Interviewer: What is the target?

Designer: A DUF7674 domain-containing protein from Mucilaginibacter, possibly just one domain of it. The site is mostly helical, mixing aromatic and charged side chains. Every structure and outcome here is computed, not measured.

Interviewer: The target sequence is: MSAWRKRAIECLPSLKKDFEDPQTSIYGVFMELLPVTVASHKSNNVAQLKKNYDFAEWCFRQKSENLWNAAGVSFYEHLGDKSETL

The starting nanobody is: QVQLVESGGGLVQPGGSLRLSCAASGFNVLYSAMAWFRQAPGKEREGVSWLIVIFGDTTYVDSVKDRFTISRHNANNTVYLQMNMLKPEDTAIYYCAAAKMTRRIEPEEVYKYWGQGTQVTVSS

Structure prediction before any mutation:
């Protein structure tokens, strides 16, 4: 199991089967992570927020463009759009 | 409505300093890649300085390294360019620009939001 799949499962253990599926891409992981992050902001779930942001940062800092681009386009960009309403 | 508004340009003698401001509205700079570009008379627009805001990661072209500093102010959604030891070759219109987060220095075509530009003139 890849490093990013293991780390994604640590963020969202309830999605373990989805994240272990070979068809699930890192973009698919961020599609699941983003709504959890938005909900965690609304509920002030600090522990979940820390996990989610740490995972996105770890992905962004990897040399693999697949990982850092997914964090950019599927996570950070969408958070910026949401922040426009605050 | 996304908007970037530059300010702080002007006329300054060689060796002087200016601080440019880029006030953003309609989006949160925290989740963006922000950059300053400049265009001198008769030249193509060139990137000068880049900031990945959430991480504070900065990059500069060699010609301005150690003279220019890009930074942010979290409370007012604003990015700055502090320009020290200004030279006549720094004379240009300076533009603030925003793009999605990226680990590389992107060409200007990737930046989707732009300010109007502010003139910086360095002369005796």
């Amino acid at each position: 199991m890849s490093a990013w799949r293991k780390r994604a499962i640590e963020c969202l253990p309830s999605l373990k089967k989805d994240f272990e599926d070979p068809q699930t891409s890192i973009y698919g992981v961020f599609m699941e992570l983003l709504p959890v992050t938005v909900a965690s902001h609304k509920s002030n779930n600090v522990a979940q927020l820390k996990k989610n942001y740490d995972f996105a940062e770890w992905c962004f800092r990897q040399k693999s463009e697949n990982l850092w681009n997914a964090a950019g386009v599927s996570f950070y960009e969408h958070l910026g759009d949401k922040s426009e309403t605050l | 409505q996304v908007q970037l508004v530059e300010s702080g340009g002007g006329l300054v003698q060689p060796g002087g300093s200016l601080r440019l401001s880029c006030a953003a509205s309609g989006f949160n700079v925290l989740y963006s890649a922000m950059a300053w570009f400049r265009q001198a008379p008769g030249k193509e627009r060139e990137g000068v300085s880049w900031l990945i805001v959430i991480f504070g990661d900065t990059t500069y072209v060699d010609s301005v390294k150690d003279r220019f500093t890009i930074s942010r102010h979290n409370a007012n959604n604003t990015v700055y360019l502090q320009m020290n030891m200004l030279k006549p070759e720094d004379t240009a219109i300076y533009y603030c620009a925003a793009a999605k987060m990226t680990r590389r220095i992107e060409p200007e075509e990737v930046y989707k939001y732009w300010g109007q530009g502010t003139q910086v003139t360095v002369s005796s």

Numbering runs sequentially along each chain. Substitutions are always in the nanobody, and the residues they touch are the target's. What about phenylalanine 27 to histidine with tyrosine 31 to asparagine?

Designer: In CDR1, Phe27 rests against Glu84, while Tyr31 hydrogen-bonds to Tyr53 and lies against Tyr76, Leu79 and Gly80. Predicted binding is weaker, so the start remains the baseline, our best design so far. No reliable pose emerges, so explanations are guesses, but asparagine may be too small.

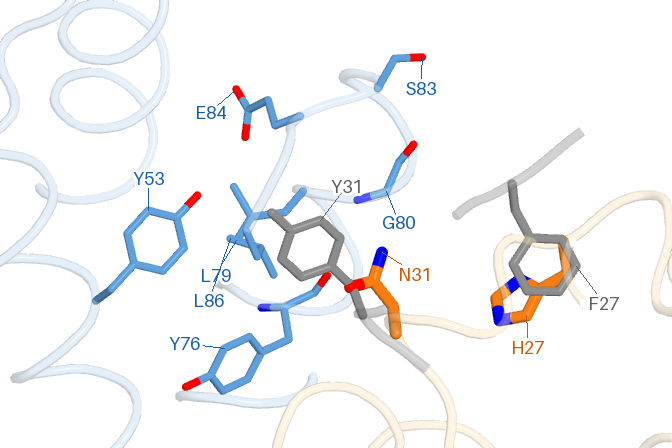
Tyrosine 31 to asparagine and phenylalanine 27 to histidine (old gray, new orange) near target Tyr53, Tyr76 and Glu84 (blue). Here and below, any dashes link polar atoms that lie close in one sampled model; the text follows the consensus of the predictions, so the two can differ.

Interviewer: Next, asparagine 28 to arginine and phenylalanine 55 to tyrosine?

Designer: Asn28 grazes Gly80 and Ser83; Phe55, in CDR2, nestles among Glu57, Phe60, Arg61 and Tyr76. Predicted affinity falls sharply. The pose is uncertain, but an added hydroxyl might crowd that pocket.

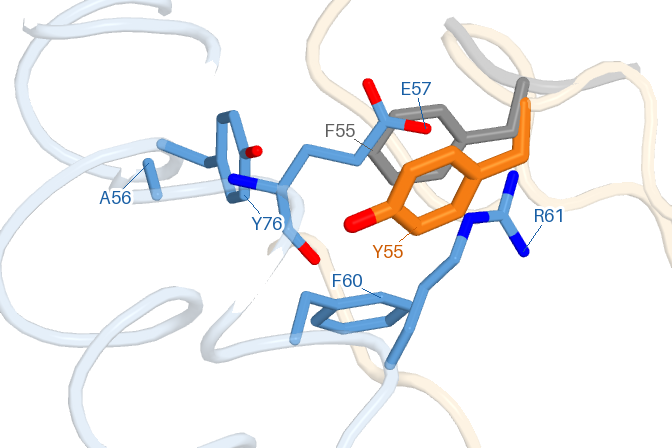
Phenylalanine 55 to tyrosine, overlaid near target Phe60 and Arg61.

Interviewer: Phenylalanine 27 to tyrosine, with phenylalanine 55 to glutamate?

Designer: The original rings meet Glu84 and the Phe60 pocket, respectively. This step is predicted to be strongly deleterious, with no dependable pose. Glutamate would bring negative charge beside the target's Glu57.

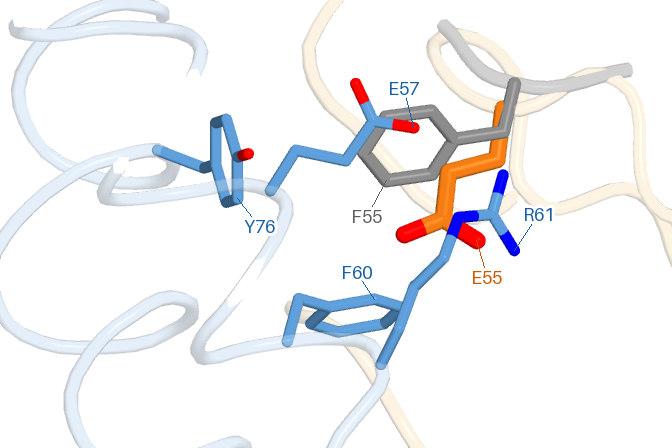
Phenylalanine 55 to glutamate, overlaid near target Glu57 and Phe60.

Interviewer: Glycine 26 to threonine and phenylalanine 55 to isoleucine?

Designer: Gly26 just brushes Glu84, and Phe55 occupies its pocket. Predicted binding is much weaker. Placement is unclear; isoleucine is hydrophobic but may miss the ring's flat shape.

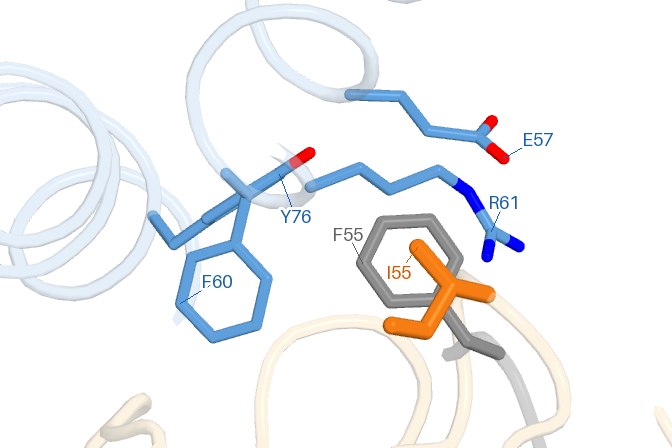
Phenylalanine 55 to isoleucine near target Phe60 and Tyr76.

Interviewer: Tyrosine 31 to valine plus phenylalanine 55 to asparagine?

Designer: Both original rings touch Tyr76. Predicted affinity falls steeply and the pose is unresolved, plausibly because both replacements offer less packing surface.

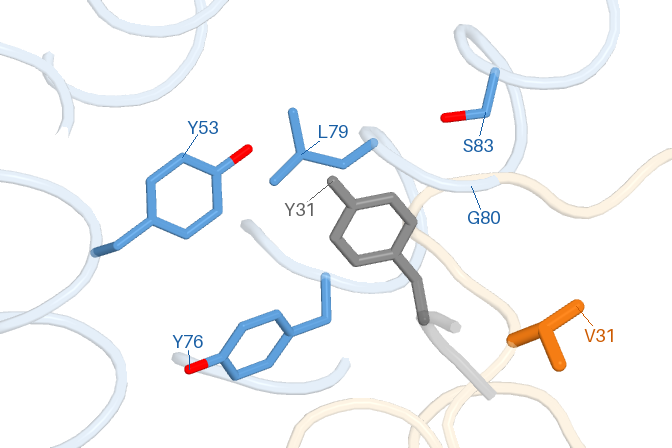
Tyrosine 31 to valine, overlaid near target Tyr53 and Tyr76.

Interviewer: And tyrosine 31 to valine with phenylalanine 27 to tyrosine?

Designer: These positions contact the Tyr53 patch and Glu84. The pair is predicted to be deleterious, again without a trustworthy pose. The loss is milder than the previous step's, perhaps because the binder keeps Phe55.

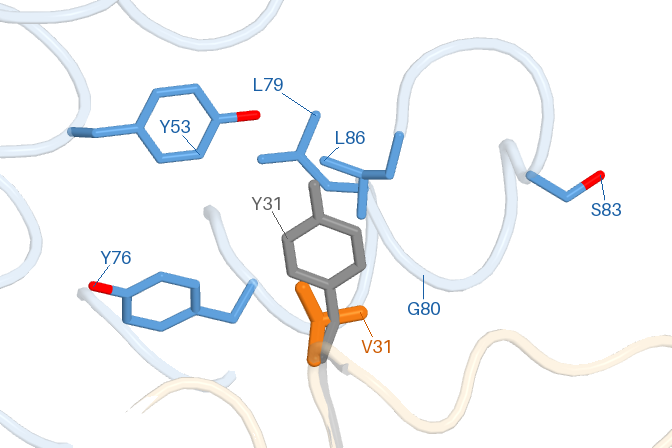
Tyrosine 31 to valine near target Tyr53 and Leu79.

Interviewer: Tyrosine 31 to phenylalanine and lysine 100 to tyrosine?

Designer: Tyr31 bonds to Tyr53; Lys100, in CDR3, leans on Val73. Predicted binding is far weaker, with no settled pose. Losing the hydroxyl or the positive charge could each be responsible.

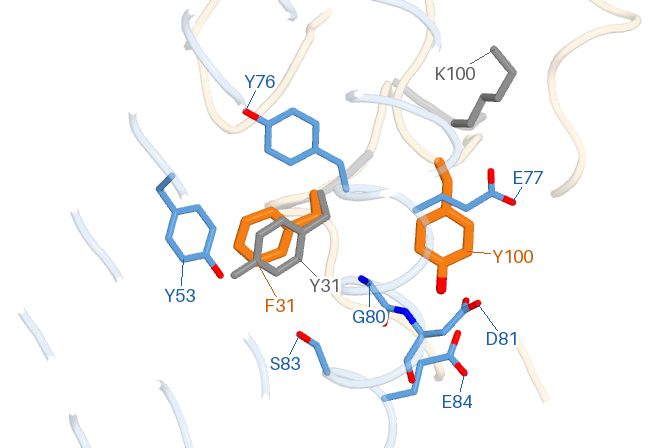
Tyrosine 31 to phenylalanine and lysine 100 to tyrosine, overlaid near target Tyr53 and Glu77.

Interviewer: Tyrosine 31 to lysine, with aspartate 57 to glutamate?

Designer: Tyr31 covers Leu79 and its neighbors, and the binder's Asp57 forms a salt bridge with Arg61. Predicted affinity falls a long way. The pose is doubtful; glutamate preserves the charge, but lysine may suit a largely nonpolar patch poorly.

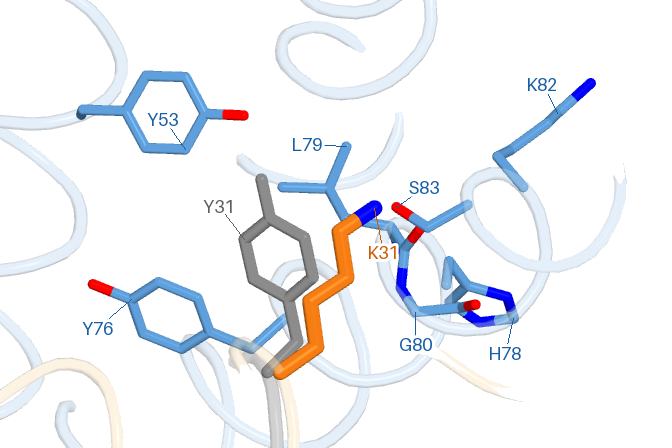
Tyrosine 31 to lysine, overlaid near target Tyr76 and Leu79.

Interviewer: Methionine 101 to tyrosine and arginine 103 to leucine?

Designer: In CDR3, Met101 touches Phe60 and Tyr76. Arg103 lies along Phe60, Arg61 and Trp68, hydrogen-bonding to Gln62's backbone. The combination is predicted to be highly deleterious. No pose is convincing, though leucine's side chain cannot make that bond and tyrosine may be too bulky.

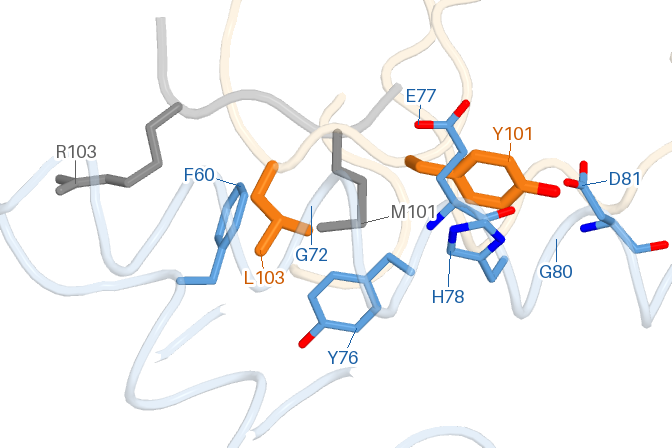
Methionine 101 to tyrosine and arginine 103 to leucine, overlaid near target Phe60 and Tyr76.

Interviewer: Phenylalanine 55 to histidine with arginine 103 to glycine?

Designer: Both originals press on Phe60 and Arg61. Predicted binding is much weaker, and placement uncertain. A smaller, polar ring and a missing side chain probably leave that surface poorly covered.

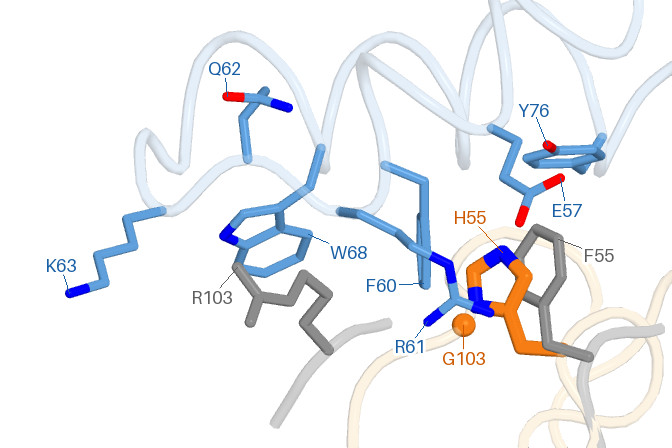
Phenylalanine 55 to histidine and arginine 103 to glycine, overlaid near target Phe60 and Trp68.

Interviewer: Phenylalanine 27 to proline and phenylalanine 55 to tyrosine?

Designer: One meets Glu84, the other the Phe60 pocket. Predicted affinity falls heavily, leaving no credible pose. Tyrosine at 55 has now fared badly with different partners, suggesting the hydroxyl is unwelcome.

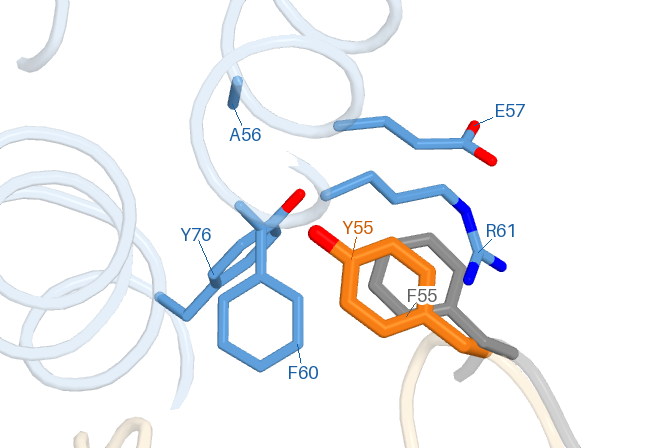
Phenylalanine 55 to tyrosine, overlaid near target Glu57 and Arg61.

Interviewer: Tyrosine 31 to leucine, with phenylalanine 55 to isoleucine?

Designer: These rings share Tyr76 as a neighbor. Replacing them is predicted to be severely deleterious. The pose is unreliable, and hydrophobicity alone seems insufficient.

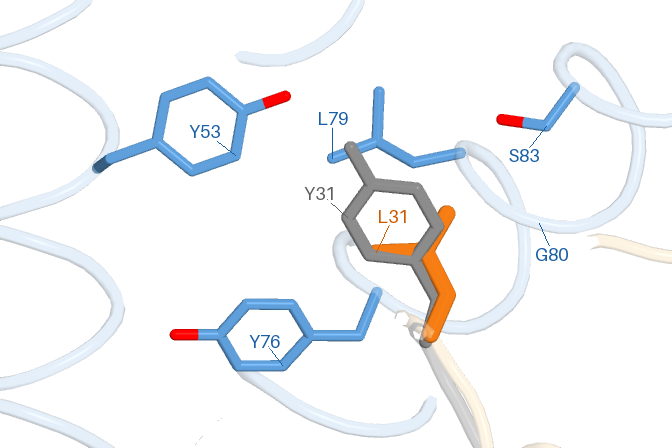
Tyrosine 31 to leucine, overlaid near target Tyr76 and Leu79.

Interviewer: Tyrosine 31 to asparagine and isoleucine 52 to aspartate?

Designer: Tyr31 reaches Tyr53, while Ile52, in CDR2, sits against Phe60. Predicted binding is far weaker, without a clear pose. Burying a charge against Phe60 could compound the ring's loss.

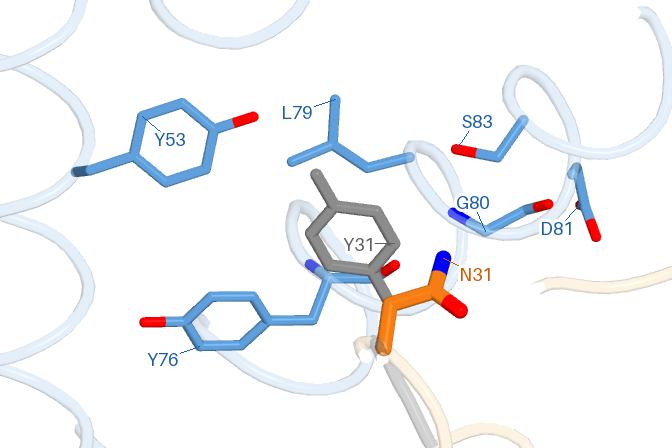
Tyrosine 31 to asparagine, overlaid near target Tyr53 and Tyr76.

Interviewer: Phenylalanine 27 to arginine, with arginine 103 to lysine?

Designer: Phe27 touches Glu84; Arg103 spans Phe60, Arg61, Gln62 and Trp68. Predicted affinity rises sharply, and both substitutions enter the baseline. Arg27 forms salt bridges with Glu77 and Asp81, bonds to Glu77's backbone and rests against Gly80. Lys103 hydrogen-bonds to the backbones of Phe60 and Gln62 while lying against Phe60 and Trp68. The binder's Ile54 also gains contact with Tyr76. Positive charges meeting acids and backbone oxygens may explain the gain, but neither substitution can be credited alone.

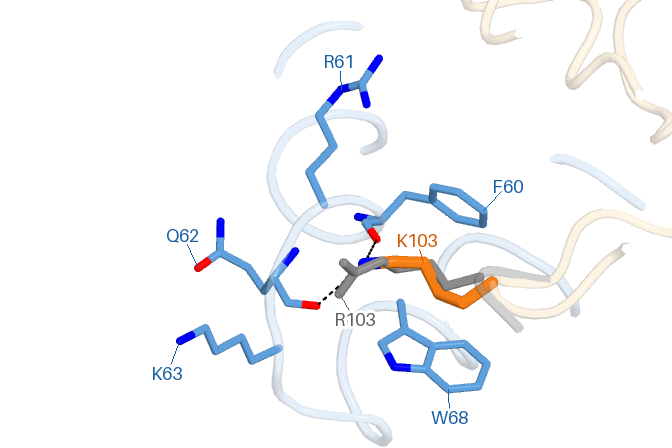
Arginine 103 to lysine near target Phe60, Gln62 and Trp68.

Interviewer: From there, tyrosine 31 to arginine and methionine 101 to asparagine?

Designer: Tyr31 still engages Tyr53, and Met101 lies against Phe60 and Tyr76. This step is predicted to be strongly deleterious. The pose is indeterminate; polar replacements probably suit these aromatic neighbors badly.

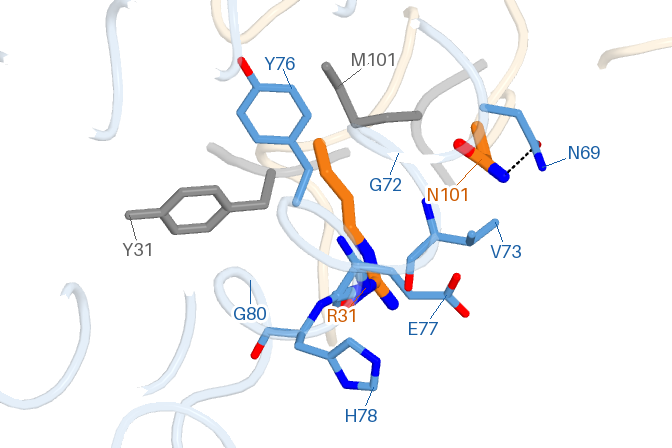
Tyrosine 31 to arginine and methionine 101 to asparagine near target Val73 and Tyr76.

Interviewer: Arginine 27 to isoleucine with alanine 33 to valine?

Designer: Arg27 pairs with Glu77 and Asp81; Ala33, also in CDR1, has no persistent target contact. Predicted binding is stronger, so both join the baseline. Neither new residue touches the target consistently, and the binder's Asn28 loses a backbone hydrogen bond with Gly80. The contacts don't explain the gain, but Arg27's salt bridges appear dispensable.

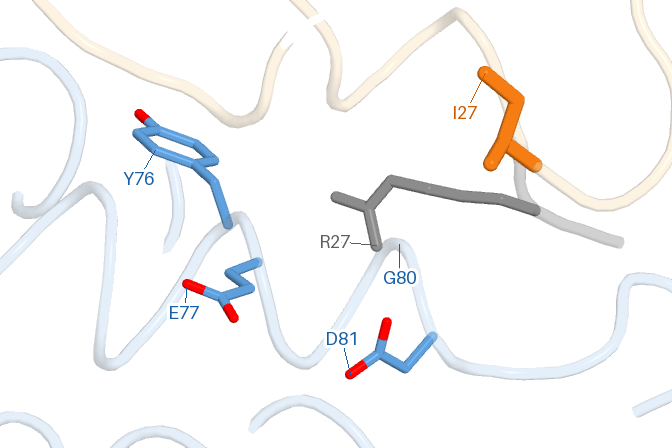
Arginine 27 to isoleucine near target Glu77 and Asp81.

Interviewer: Tyrosine 31 to histidine and phenylalanine 55 to leucine?

Designer: The originals hold the Tyr53 patch and the Phe60 pocket. Predicted affinity falls steeply, with no firm pose. Histidine may lack tyrosine's reach, and leucine phenylalanine's flat face.

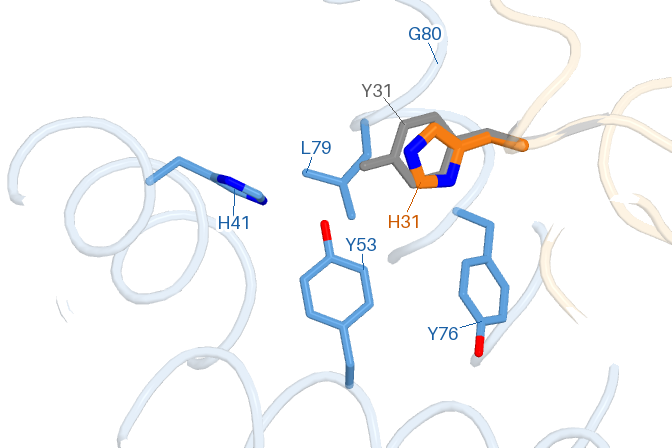
Tyrosine 31 to histidine, overlaid near target His41 and Tyr53.

Interviewer: Tyrosine 31 to arginine plus isoleucine 54 to valine?

Designer: Both originals now lean on Tyr53 and Tyr76. Predicted binding is much weaker. Placement is doubtful, but losing the ring and shortening isoleucine could loosen that cluster.

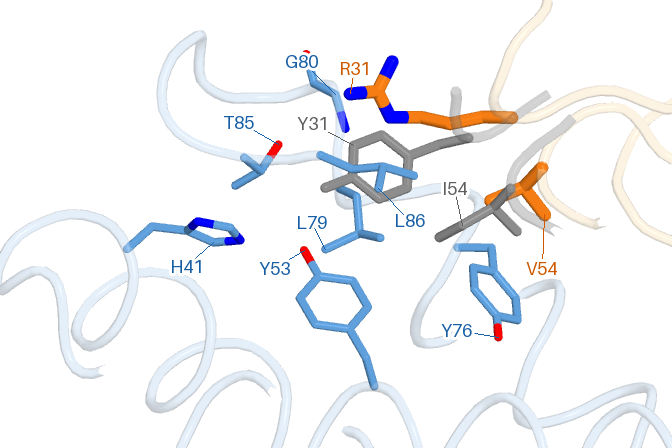
Tyrosine 31 to arginine and isoleucine 54 to valine near target Tyr53 and Tyr76.

Interviewer: Isoleucine 54 to methionine and phenylalanine 55 to asparagine?

Designer: These CDR2 neighbors together cover Tyr53, Tyr76 and the Phe60 pocket. The pair is predicted to be highly deleterious, with no assured pose. Asparagine probably underfills the pocket; methionine's effect can't be separated.

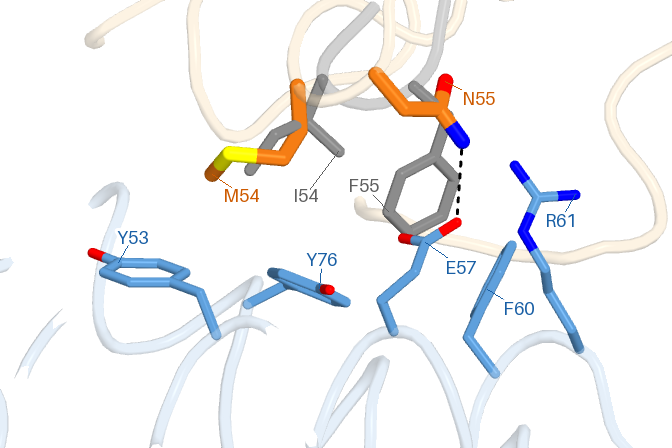
Isoleucine 54 to methionine and phenylalanine 55 to asparagine near target Phe60 and Tyr76.

Interviewer: Which design is best overall?

Designer: The one carrying Ile27, Val33 and Lys103. Its predicted binding is far stronger than the start's, and its modelled interface is confident.

Its sequence is: QVQLVESGGGLVQPGGSLRLSCAASGINVLYSVMAWFRQAPGKEREGVSWLIVIFGDTTYVDSVKDRFTISRHNANNTVYLQMNMLKPEDTAIYYCAAAKMTKRIEPEEVYKYWGQGTQVTVSS

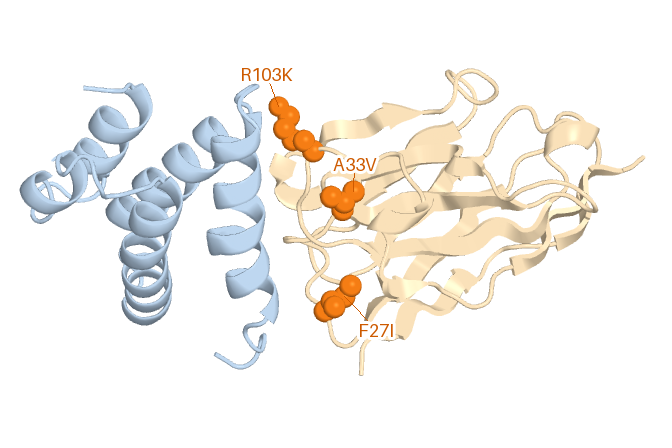
The final complex, target pale blue and binder pale orange, with changed side chains as orange spheres.

Interviewer: So what does this target want from a binder?

Designer: The predictions favor covering its Tyr53, Phe60 and Tyr76 with the binder's Tyr31 and Phe55, supported by hydrophobic Ile54 and Met101. Position 31 seems to need a ring with a hydroxyl, and 55 a plain phenyl ring. Around that core, the best design pairs binder Asp57 with target Arg61 and binder Lys100 with target Glu77. The binder's Lys103 lies against Phe60 and Trp68, bonding to the backbones of Arg61 and Gln62. Position 27 needs no lasting contact.

The predictions disfavor replacing Tyr31 or Phe55, even conservatively, putting polar residues at 52 or 101, and removing the long, positive side chain at 103. Since substitutions always come in pairs, each individual preference remains an inference.